# Redesigning a nanobody against RelE

The target is the bacterial addiction module toxin RelE.

Target sequence: MEYEIRYYSEAVQDEILDLPDTLAARYVVLTRRMVALGPNLGEPHTKAMKSGLFELRLKGAEGIARVFYCTQVGRRIVMLHSFVKKTNRTPPRELDTAMSRLKEVKHENA

Starting nanobody, numbered sequentially along its chain: EVQLVESGGGLVQPGGSLRLSCAASGFTFSLNWMSWVRQAPGKGLEWVAVIITGIGFTDYVDSVKGRFTISRDNAKKSLYLQMNSLRAEDTAVYYCARSAPPYSSSSSGGLGVRGQGTLVTVSS

Co-folded model of the target and the binder:
């Protein structure tokens, strides 16, 4: 059985659809692998973080983007938040948003 | 207002070919991911193919890889699906859609299926 991908909200889905072209292509390629192989592809593509949060790492001609996600029972991947990096640091606000949404999704799943 | 109008469906024998077209209006066509989705009789929607913007990246559901080709003409605001080596299981209503990432849950993934679609029947 393959994994399926869900989105925290339509807004998160829209963020993905608005990615620059080569970052969007990387998203499609890597998510195909996640569906087939599971959510933790490993560095440099994904990183497992605290509390069940994961980070999908997109790199392309337009720069760098990050997509935060988690997993749910039943082979589900939930995309929580994405952003395009403007600097070499992740703004704390982006991580805070992802963690808040993670808590919400885990509460609904329980 | 967004409009998507599919055409080119019909009755075809197994092993045959069809070319589907989709005329788009009401949005900036060239800046949007475009997809084909299909619905077989009595079944849910199934994502078939995606084409993202300017670089021409495409991907397909495994069951149609090597047989179907998605393409777009941004000047004509048109999306196409060339379907070769058709099989009975390809029988479905085909819809073009703005804005679904692949591998998402079909009915809740925010697919913008417009118009009535175009019926493809593959039958001897």
């Amino acid at each position: 059985m393959e994994y399926e991908i869900r989105y925290y909200s339509e807004a998160v889905q829209d963020e993905i659809l608005d990615l620059p072209d080569t970052l969007a292509a990387r998203y499609v390629v890597l998510t195909r692998r996640m569906v087939a192989l599971g959510p933790n592809l490993g560095e440099p593509h994904t990183k497992a973080m605290k509390s069940g949060l994961f980070e999908l790492r997109l790199k392309g001609a337009e720069g760098i983007a990050r997509v935060f996600y988690c997993t749910q029972v039943g082979r589900r991947i939930v995309m929580l938040h994405s952003f395009v990096k403007k600097t070499n640091r992740t703004p704390p606000r982006e991580l805070d948003t992802a963690m808040s949404r993670l808590k919400e999704v885990k509460h609904e799943n329980a | 207002e967004v409009q998507l109008v599919e055409s080119g469906g019909g009755l075809v024998q197994p092993g045959g070919s069809l070319r589907l077209s989709c005329a788009a209006s009401g949005f900036t066509f060239s800046l949007n991911w475009m997809s084909w989705v299909r619905q077989a009789p009595g079944k849910g929607l199934e994502w078939v193919a995606v084409i993202i913007t300017g670089i021409g990246f495409t991907d397909y559901v495994d069951s149609v890889k090597g047989r179907f080709t998605i393409s777009r003409d941004n000047a004509k605001k048109s999306l196409y699906l060339q379907m070769n080596s058709l099989r009975a299981e390809d029988t479905a209503v085909y819809y073009c859609a703005r804005s679904a990432p692949p591998y998402s849950s079909s009915s809740s993934g925010g697919l913008g299926v417009r118009g009535q679609g175009t019926l493809v029947t593959v039958s001897s």

All structures and binding outcomes here are computed predictions, not measurements.

1. Is the nanobody with Phe57Val and Ser104Leu predicted to improve on the starting design? No, it is a large step backward, and the start remains the running best. Phe57 in CDR2 lies against Ala25, Val28 and Val29 of a target helix, while Ser104 in CDR3 only grazes the target's Ile5 and Tyr7. Valine may be too small to cover the helix's hydrophobic patch, but the variant cannot be placed reliably, so its contacts are unknown.

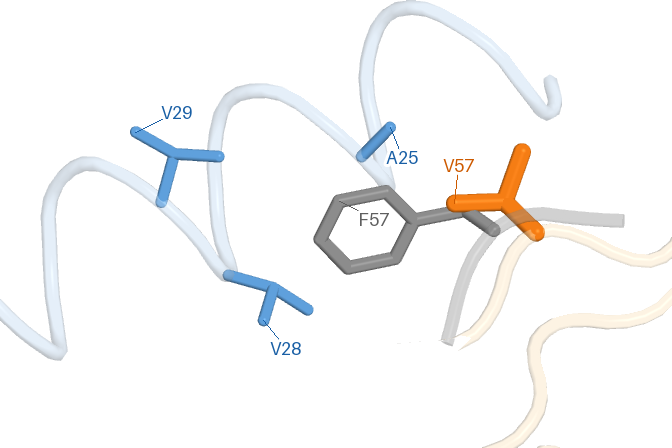
Phe57Val, with the old side chain gray, the new one orange, and target residues Ala25, Val28 and Val29 blue. Here and below, any dashes link polar atoms that lie close in one sampled model; the discussion ignores those that don't recur across predictions.

2. Would Asp59Ser with Ser99Thr give a better predicted binder? No, a worse one, and both changes are dropped. The binder's Asp59 rests against the target's Val28 and forms a salt bridge with its Arg32, whereas Ser99 hardly reaches the target. Serine cannot supply that negative charge, a plausible cost, although no dependable model of the variant confirms it.

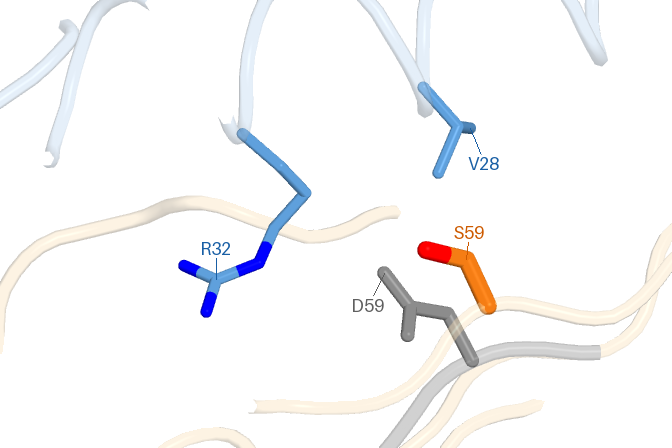
Asp59Ser beside the target's Val28 and Arg32.

3. Is the nanobody expected to bind worse after Ile52Lys and Ile55Arg? Yes, far worse, so neither is kept. These CDR2 isoleucines sit on the target helix, Ile52 against Ala24 and Ala25, and Ile55 against Asp21 and Thr22. The new arrangement is uncertain, but burying long, charged side chains here probably costs more than any attraction to Asp21 repays.

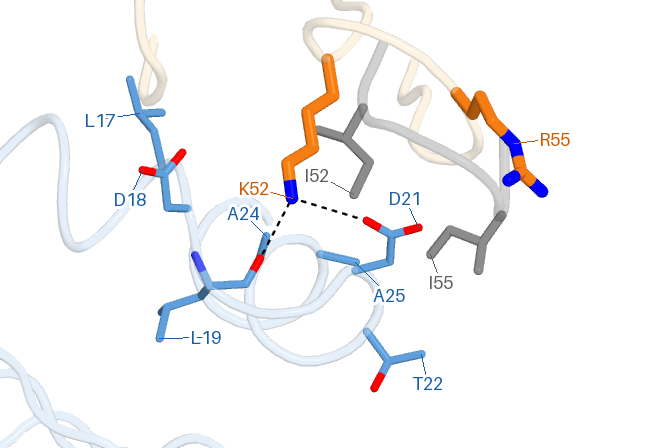
Ile52Lys and Ile55Arg near the target's Asp21, Thr22, Ala24 and Ala25.

4. Is predicted binding lost with Ile55Met and Tyr103Met? Yes, it declines, and the running best stands. The binder's Tyr103 lies against the target's Thr31, Arg32 and Val35, and its backbone hydrogen-bonds to that of Ile5 in a target strand. Flexible methionines may fit less snugly than a branched chain and a ring, but without a trustworthy structure the cause stays open.

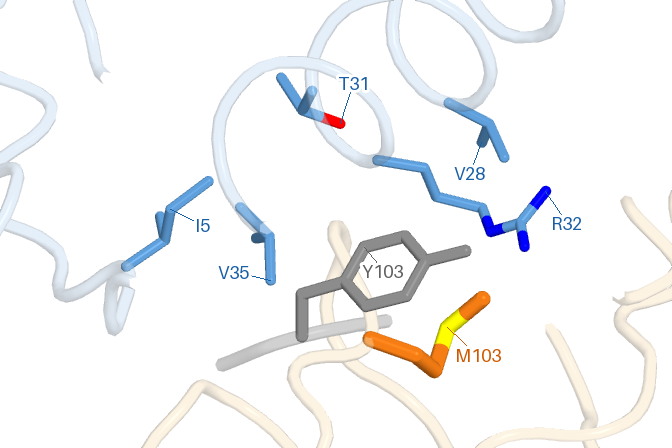
Tyr103Met among the target's Ile5, Thr31, Arg32 and Val35.

5. What is the predicted effect of Tyr103Asn with Gly109Arg? It is neutral: binding is about the same, and the pair is not adopted. Asn103 keeps contact with the target's Val35 but loses Thr31, Arg32 and the backbone bond to Ile5. Arg109 brushes the target's Gln13, as glycine does, and also its Glu10. Either the tyrosine is dispensable or the arginine offsets its loss.

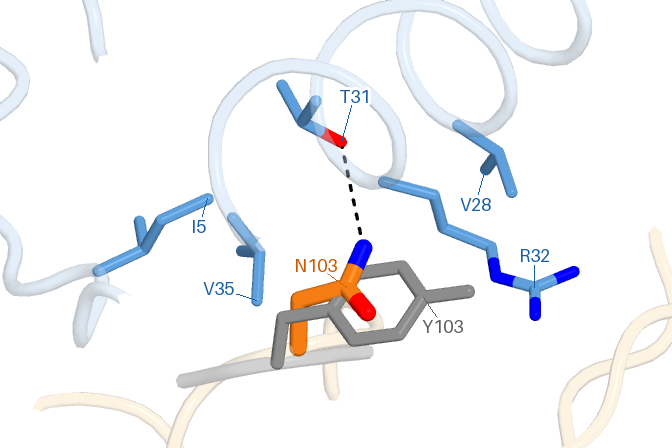
Tyr103Asn with the target's Ile5, Thr31, Arg32 and Val35.

6. Is the variant with Phe57Asn and Ser99Gly predicted to beat the running best? No, it falls far behind and is discarded. It has no reliable modelled position, but a small polar amide seems a poor replacement for a ring lying on the target's alanine and valines. The binder's Ser99, which only skims the target's Gln13 and Leu17, has less contact to lose.

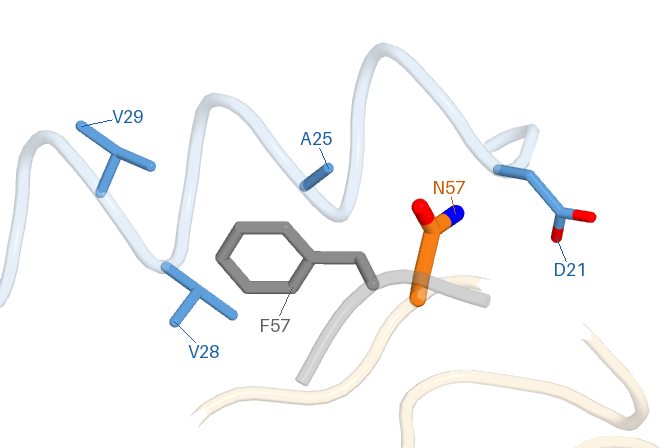
Phe57Asn facing the target's Ala25, Val28 and Val29.

7. Would Phe57Ser with Ser105Asp yield a better binder? No, the prediction is a much worse one, and neither change stays. The binder's Ser105 hydrogen-bonds to the target's Glu4 and pairs backbone to backbone with its Ile5. Aspartate could repel Glu4, while serine at 57 gives up the hydrophobic ring. Either could hurt, and the new contacts are unresolved.

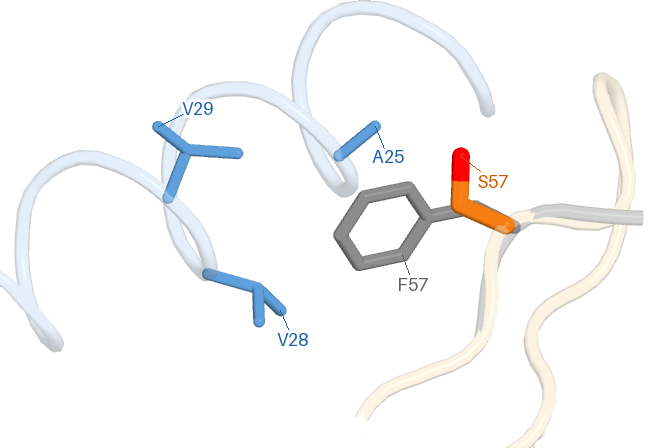
Phe57Ser, overlaid on the earlier design's pose, by the target's Ala25, Val28 and Val29.

8. Is modelled binding worse after Trp33Glu and Tyr103Lys? Yes, much worse, leaving the running best unchanged. Trp33 in CDR1 covers the target's Leu17, Ala24 and Val28 and hydrogen-bonds to the Leu17 backbone. Glutamate offers neither a broad nonpolar face nor the indole's hydrogen-bond donor. That is a likely cause, though no convincing complex emerges and Lys103 might also be repelled by the target's Arg32.

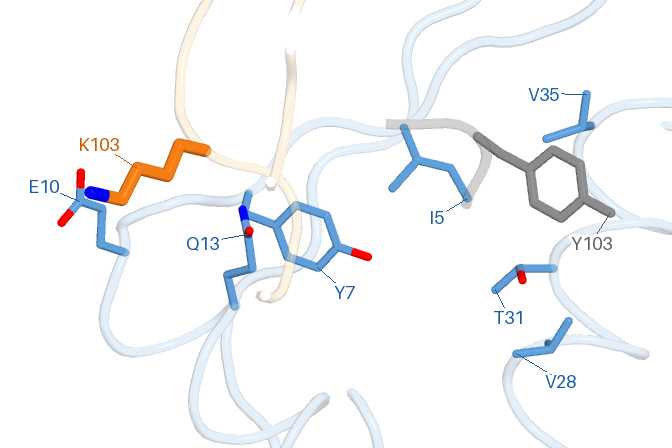
Tyr103Lys, overlaid on the earlier design's pose, near the target's Ile5, Thr31 and Val35.

9. Do Thr53Pro and Ile55Asp cost predicted binding? Yes, it weakens, and the pair is set aside. Proline lacks the hydrogen-bonding groups of the binder's Thr53, which bonds to the target's Asp21, and aspartate at 55 would bring a like charge beside that same residue. Both are possible causes, since the variant's placement is uncertain.

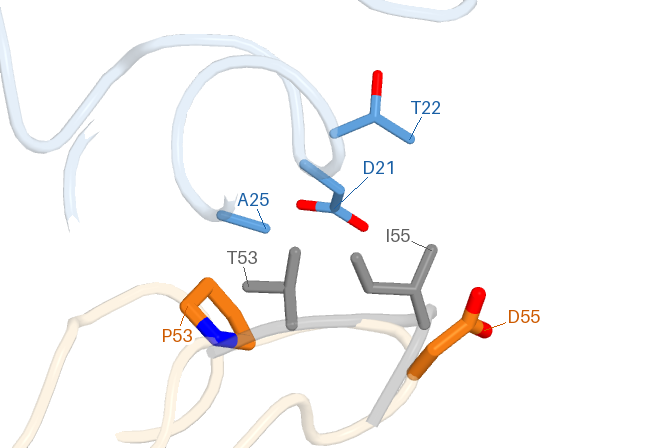
Ile55Asp and Thr53Pro beside the target's Asp21, Thr22 and Ala25.

10. What do Ile52Val and Phe57Trp do to computed binding? It suffers greatly, so both are rejected. The two side chains remain hydrophobic, but one shrinks and the other grows where the originals share the target's Ala25. With no reliable new contacts to inspect, the tentative inference is that shape matters here as well as hydrophobicity.

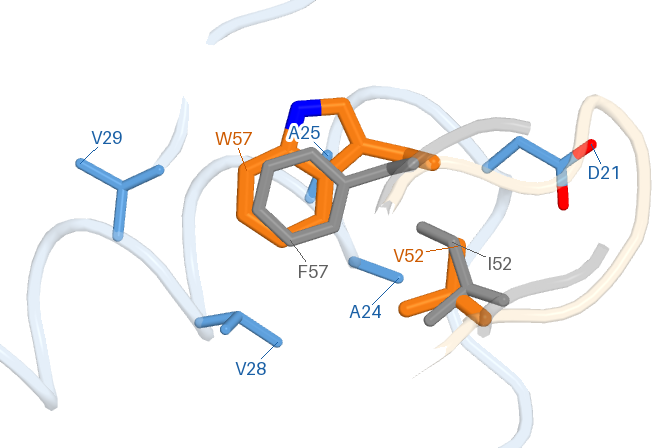
Phe57Trp and Ile52Val with the target's Ala24, Ala25, Val28 and Val29.

11. Is Phe57Leu with Tyr103Gln a predicted improvement? No, it is a large setback and is not retained. The model cannot settle this variant on the target. Because step 5 tolerates a similar amide at binder position 103, suspicion falls mainly on Leu57, which lacks phenylalanine's flat face for the target helix.

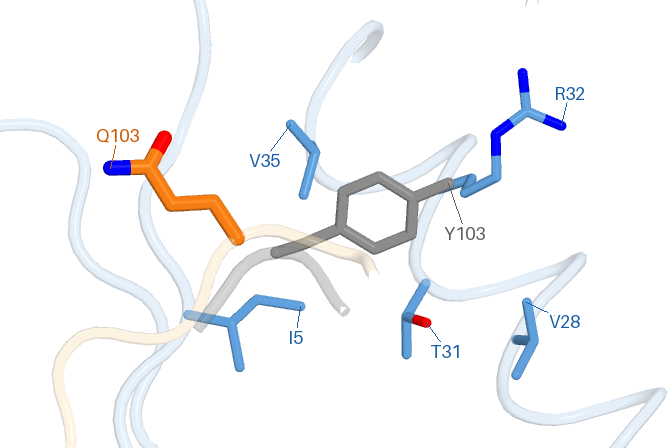
Tyr103Gln near the target's Ile5, Thr31, Arg32 and Val35.

12. Would Ile55Lys with Tyr103Thr make a better predicted binder? No, a worse one, and the start is still the running best. Lysine could in principle pair with the target's Asp21, but no credible structure shows this. Losing isoleucine's fit against the target's Asp21 and Thr22 may matter, as may the shorter side chain at 103.

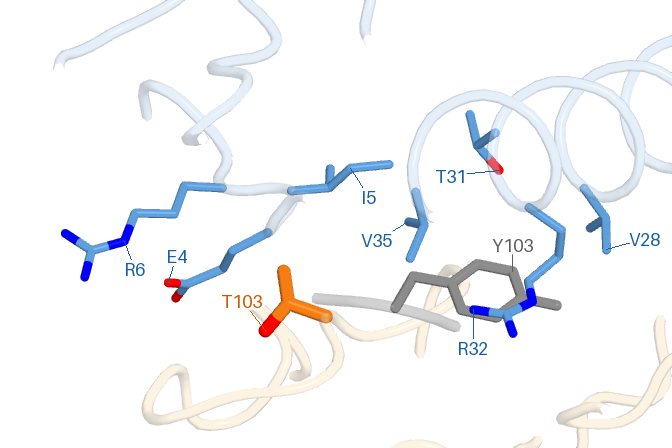
Tyr103Thr with the target's Ile5, Thr31, Arg32 and Val35.

13. Is the nanobody predicted to bind worse after Phe57Pro and Asp59Asn? Yes, far worse, and both are dropped. Proline removes the aromatic ring and may distort CDR2, while neutral asparagine cannot form the salt bridge to the target's Arg32. The resulting geometry is unclear, and the two effects cannot be separated.

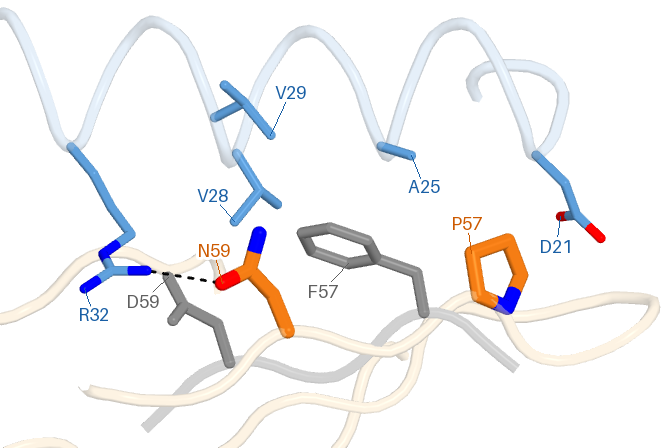
Asp59Asn and Phe57Pro along the target's Ala25, Val28, Val29 and Arg32.

14. Is computed binding lost with Ile55Thr and Gly109Ser? Yes, it declines, so neither is carried forward. Threonine keeps isoleucine's branching but offers less nonpolar surface to the target's Asp21 and Thr22. The binder's Gly109 scarcely meets the target, though serine could restrict its loop. Lacking a firm structure, both explanations are conjecture.

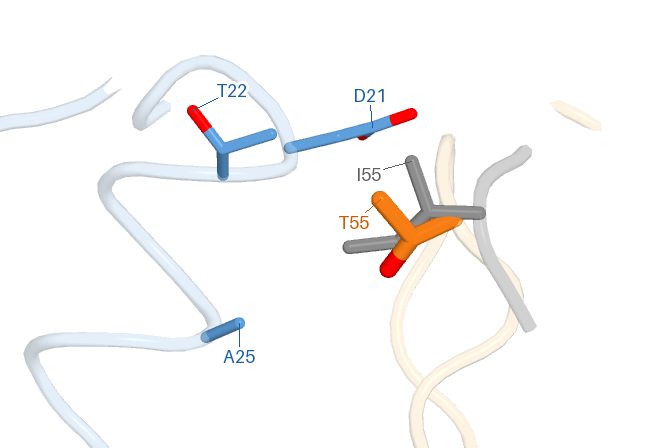
Ile55Thr, overlaid on the earlier design's pose, by the target's Asp21, Thr22 and Ala25.

15. How do Ser99Gly and Pro101Leu affect predicted binding? Very favourably: it improves greatly, and this variant becomes the running best. Leu101 in CDR3 keeps proline's contacts with the target's Tyr7, Gln13 and Leu17 and also reaches Ile16. Gly99 only grazes the target's Leu17, and the binder's Ile52 loses contact with the target's Ala25. Leucine plausibly fills a largely hydrophobic site more fully, although glycine may help the loop adjust.

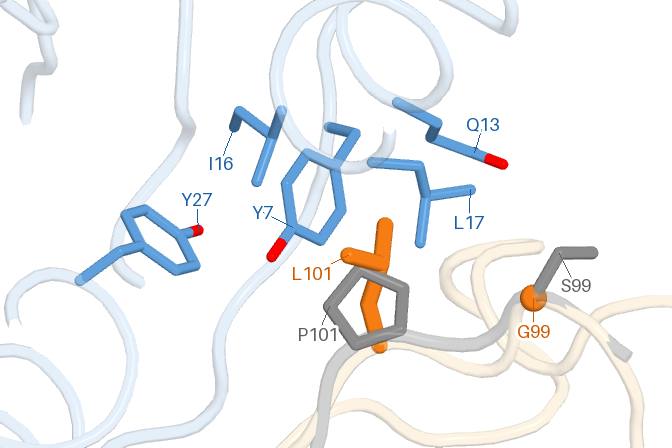
Pro101Leu and Ser99Gly with the target's Tyr7, Gln13, Ile16 and Leu17.

16. Does adding Thr53Pro and Asp59Glu improve on this new running best? Yes, predicted binding improves, and both are kept. Glu59 preserves the contact with the target's Val28 and the salt bridge to its Arg32. The binder's Thr53 by now only brushes the target's Asp21, as does Pro53, so no hydrogen bond to it is sacrificed. Elsewhere, the binder's Ile52 regains the target's Ala25, and its Ser108 gains a hydrogen bond to the target's Ile5 backbone. Glutamate's reach or proline's rigidity may seat the nanobody better, but the contacts do not say which.

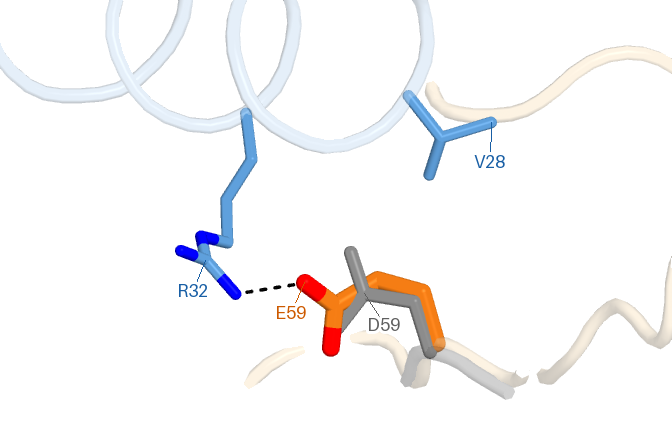
Asp59Glu beside the target's Val28 and Arg32.

The best design overall carries Thr53Pro, Asp59Glu, Ser99Gly and Pro101Leu. It is predicted to bind far better than the start, with moderate confidence in the modelled interface.

Final sequence: EVQLVESGGGLVQPGGSLRLSCAASGFTFSLNWMSWVRQAPGKGLEWVAVIIPGIGFTEYVDSVKGRFTISRDNAKKSLYLQMNSLRAEDTAVYYCARGALPYSSSSSGGLGVRGQGTLVTVSS

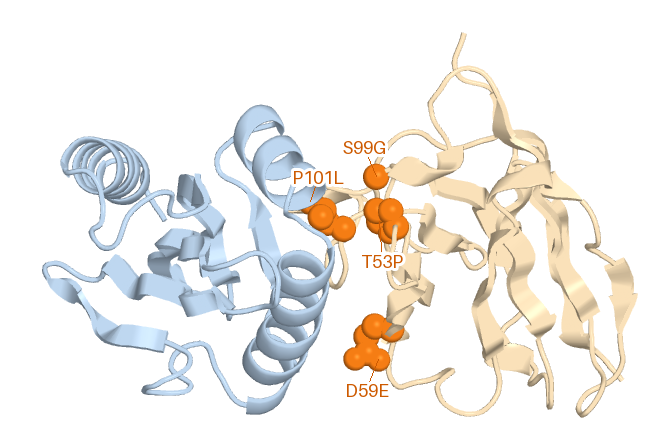
The whole final complex, with the target pale blue, the binder pale orange and side chains that differ from the start as orange spheres.

The predictions favor a binder that covers the target's helical surface with closely fitting hydrophobic side chains: Trp33, Ile52, Ile55 and Phe57, with Pro102 on the target's Val28 and Leu101 reaching its Ile16. They also favor an acidic residue at binder position 59 facing the target's Arg32. The gains come in pairs, Leu101 with Gly99 and Glu59 with Pro53, so no single change earns the credit. Along the target's strand, the binder's Tyr103, Ser105 and Ser108 supply hydrogen bonds to Glu4 and Ile5, though position 103 can accept asparagine alongside Arg109.

The predictions disfavor putting charge at binder positions 33, 52 or 55, or removing it from 59. Above all, they favor leaving Phe57 and Ile55 alone: although each replacement comes with a second change, every variant lacking Ile55 is predicted to bind worse, and every one lacking Phe57 far worse.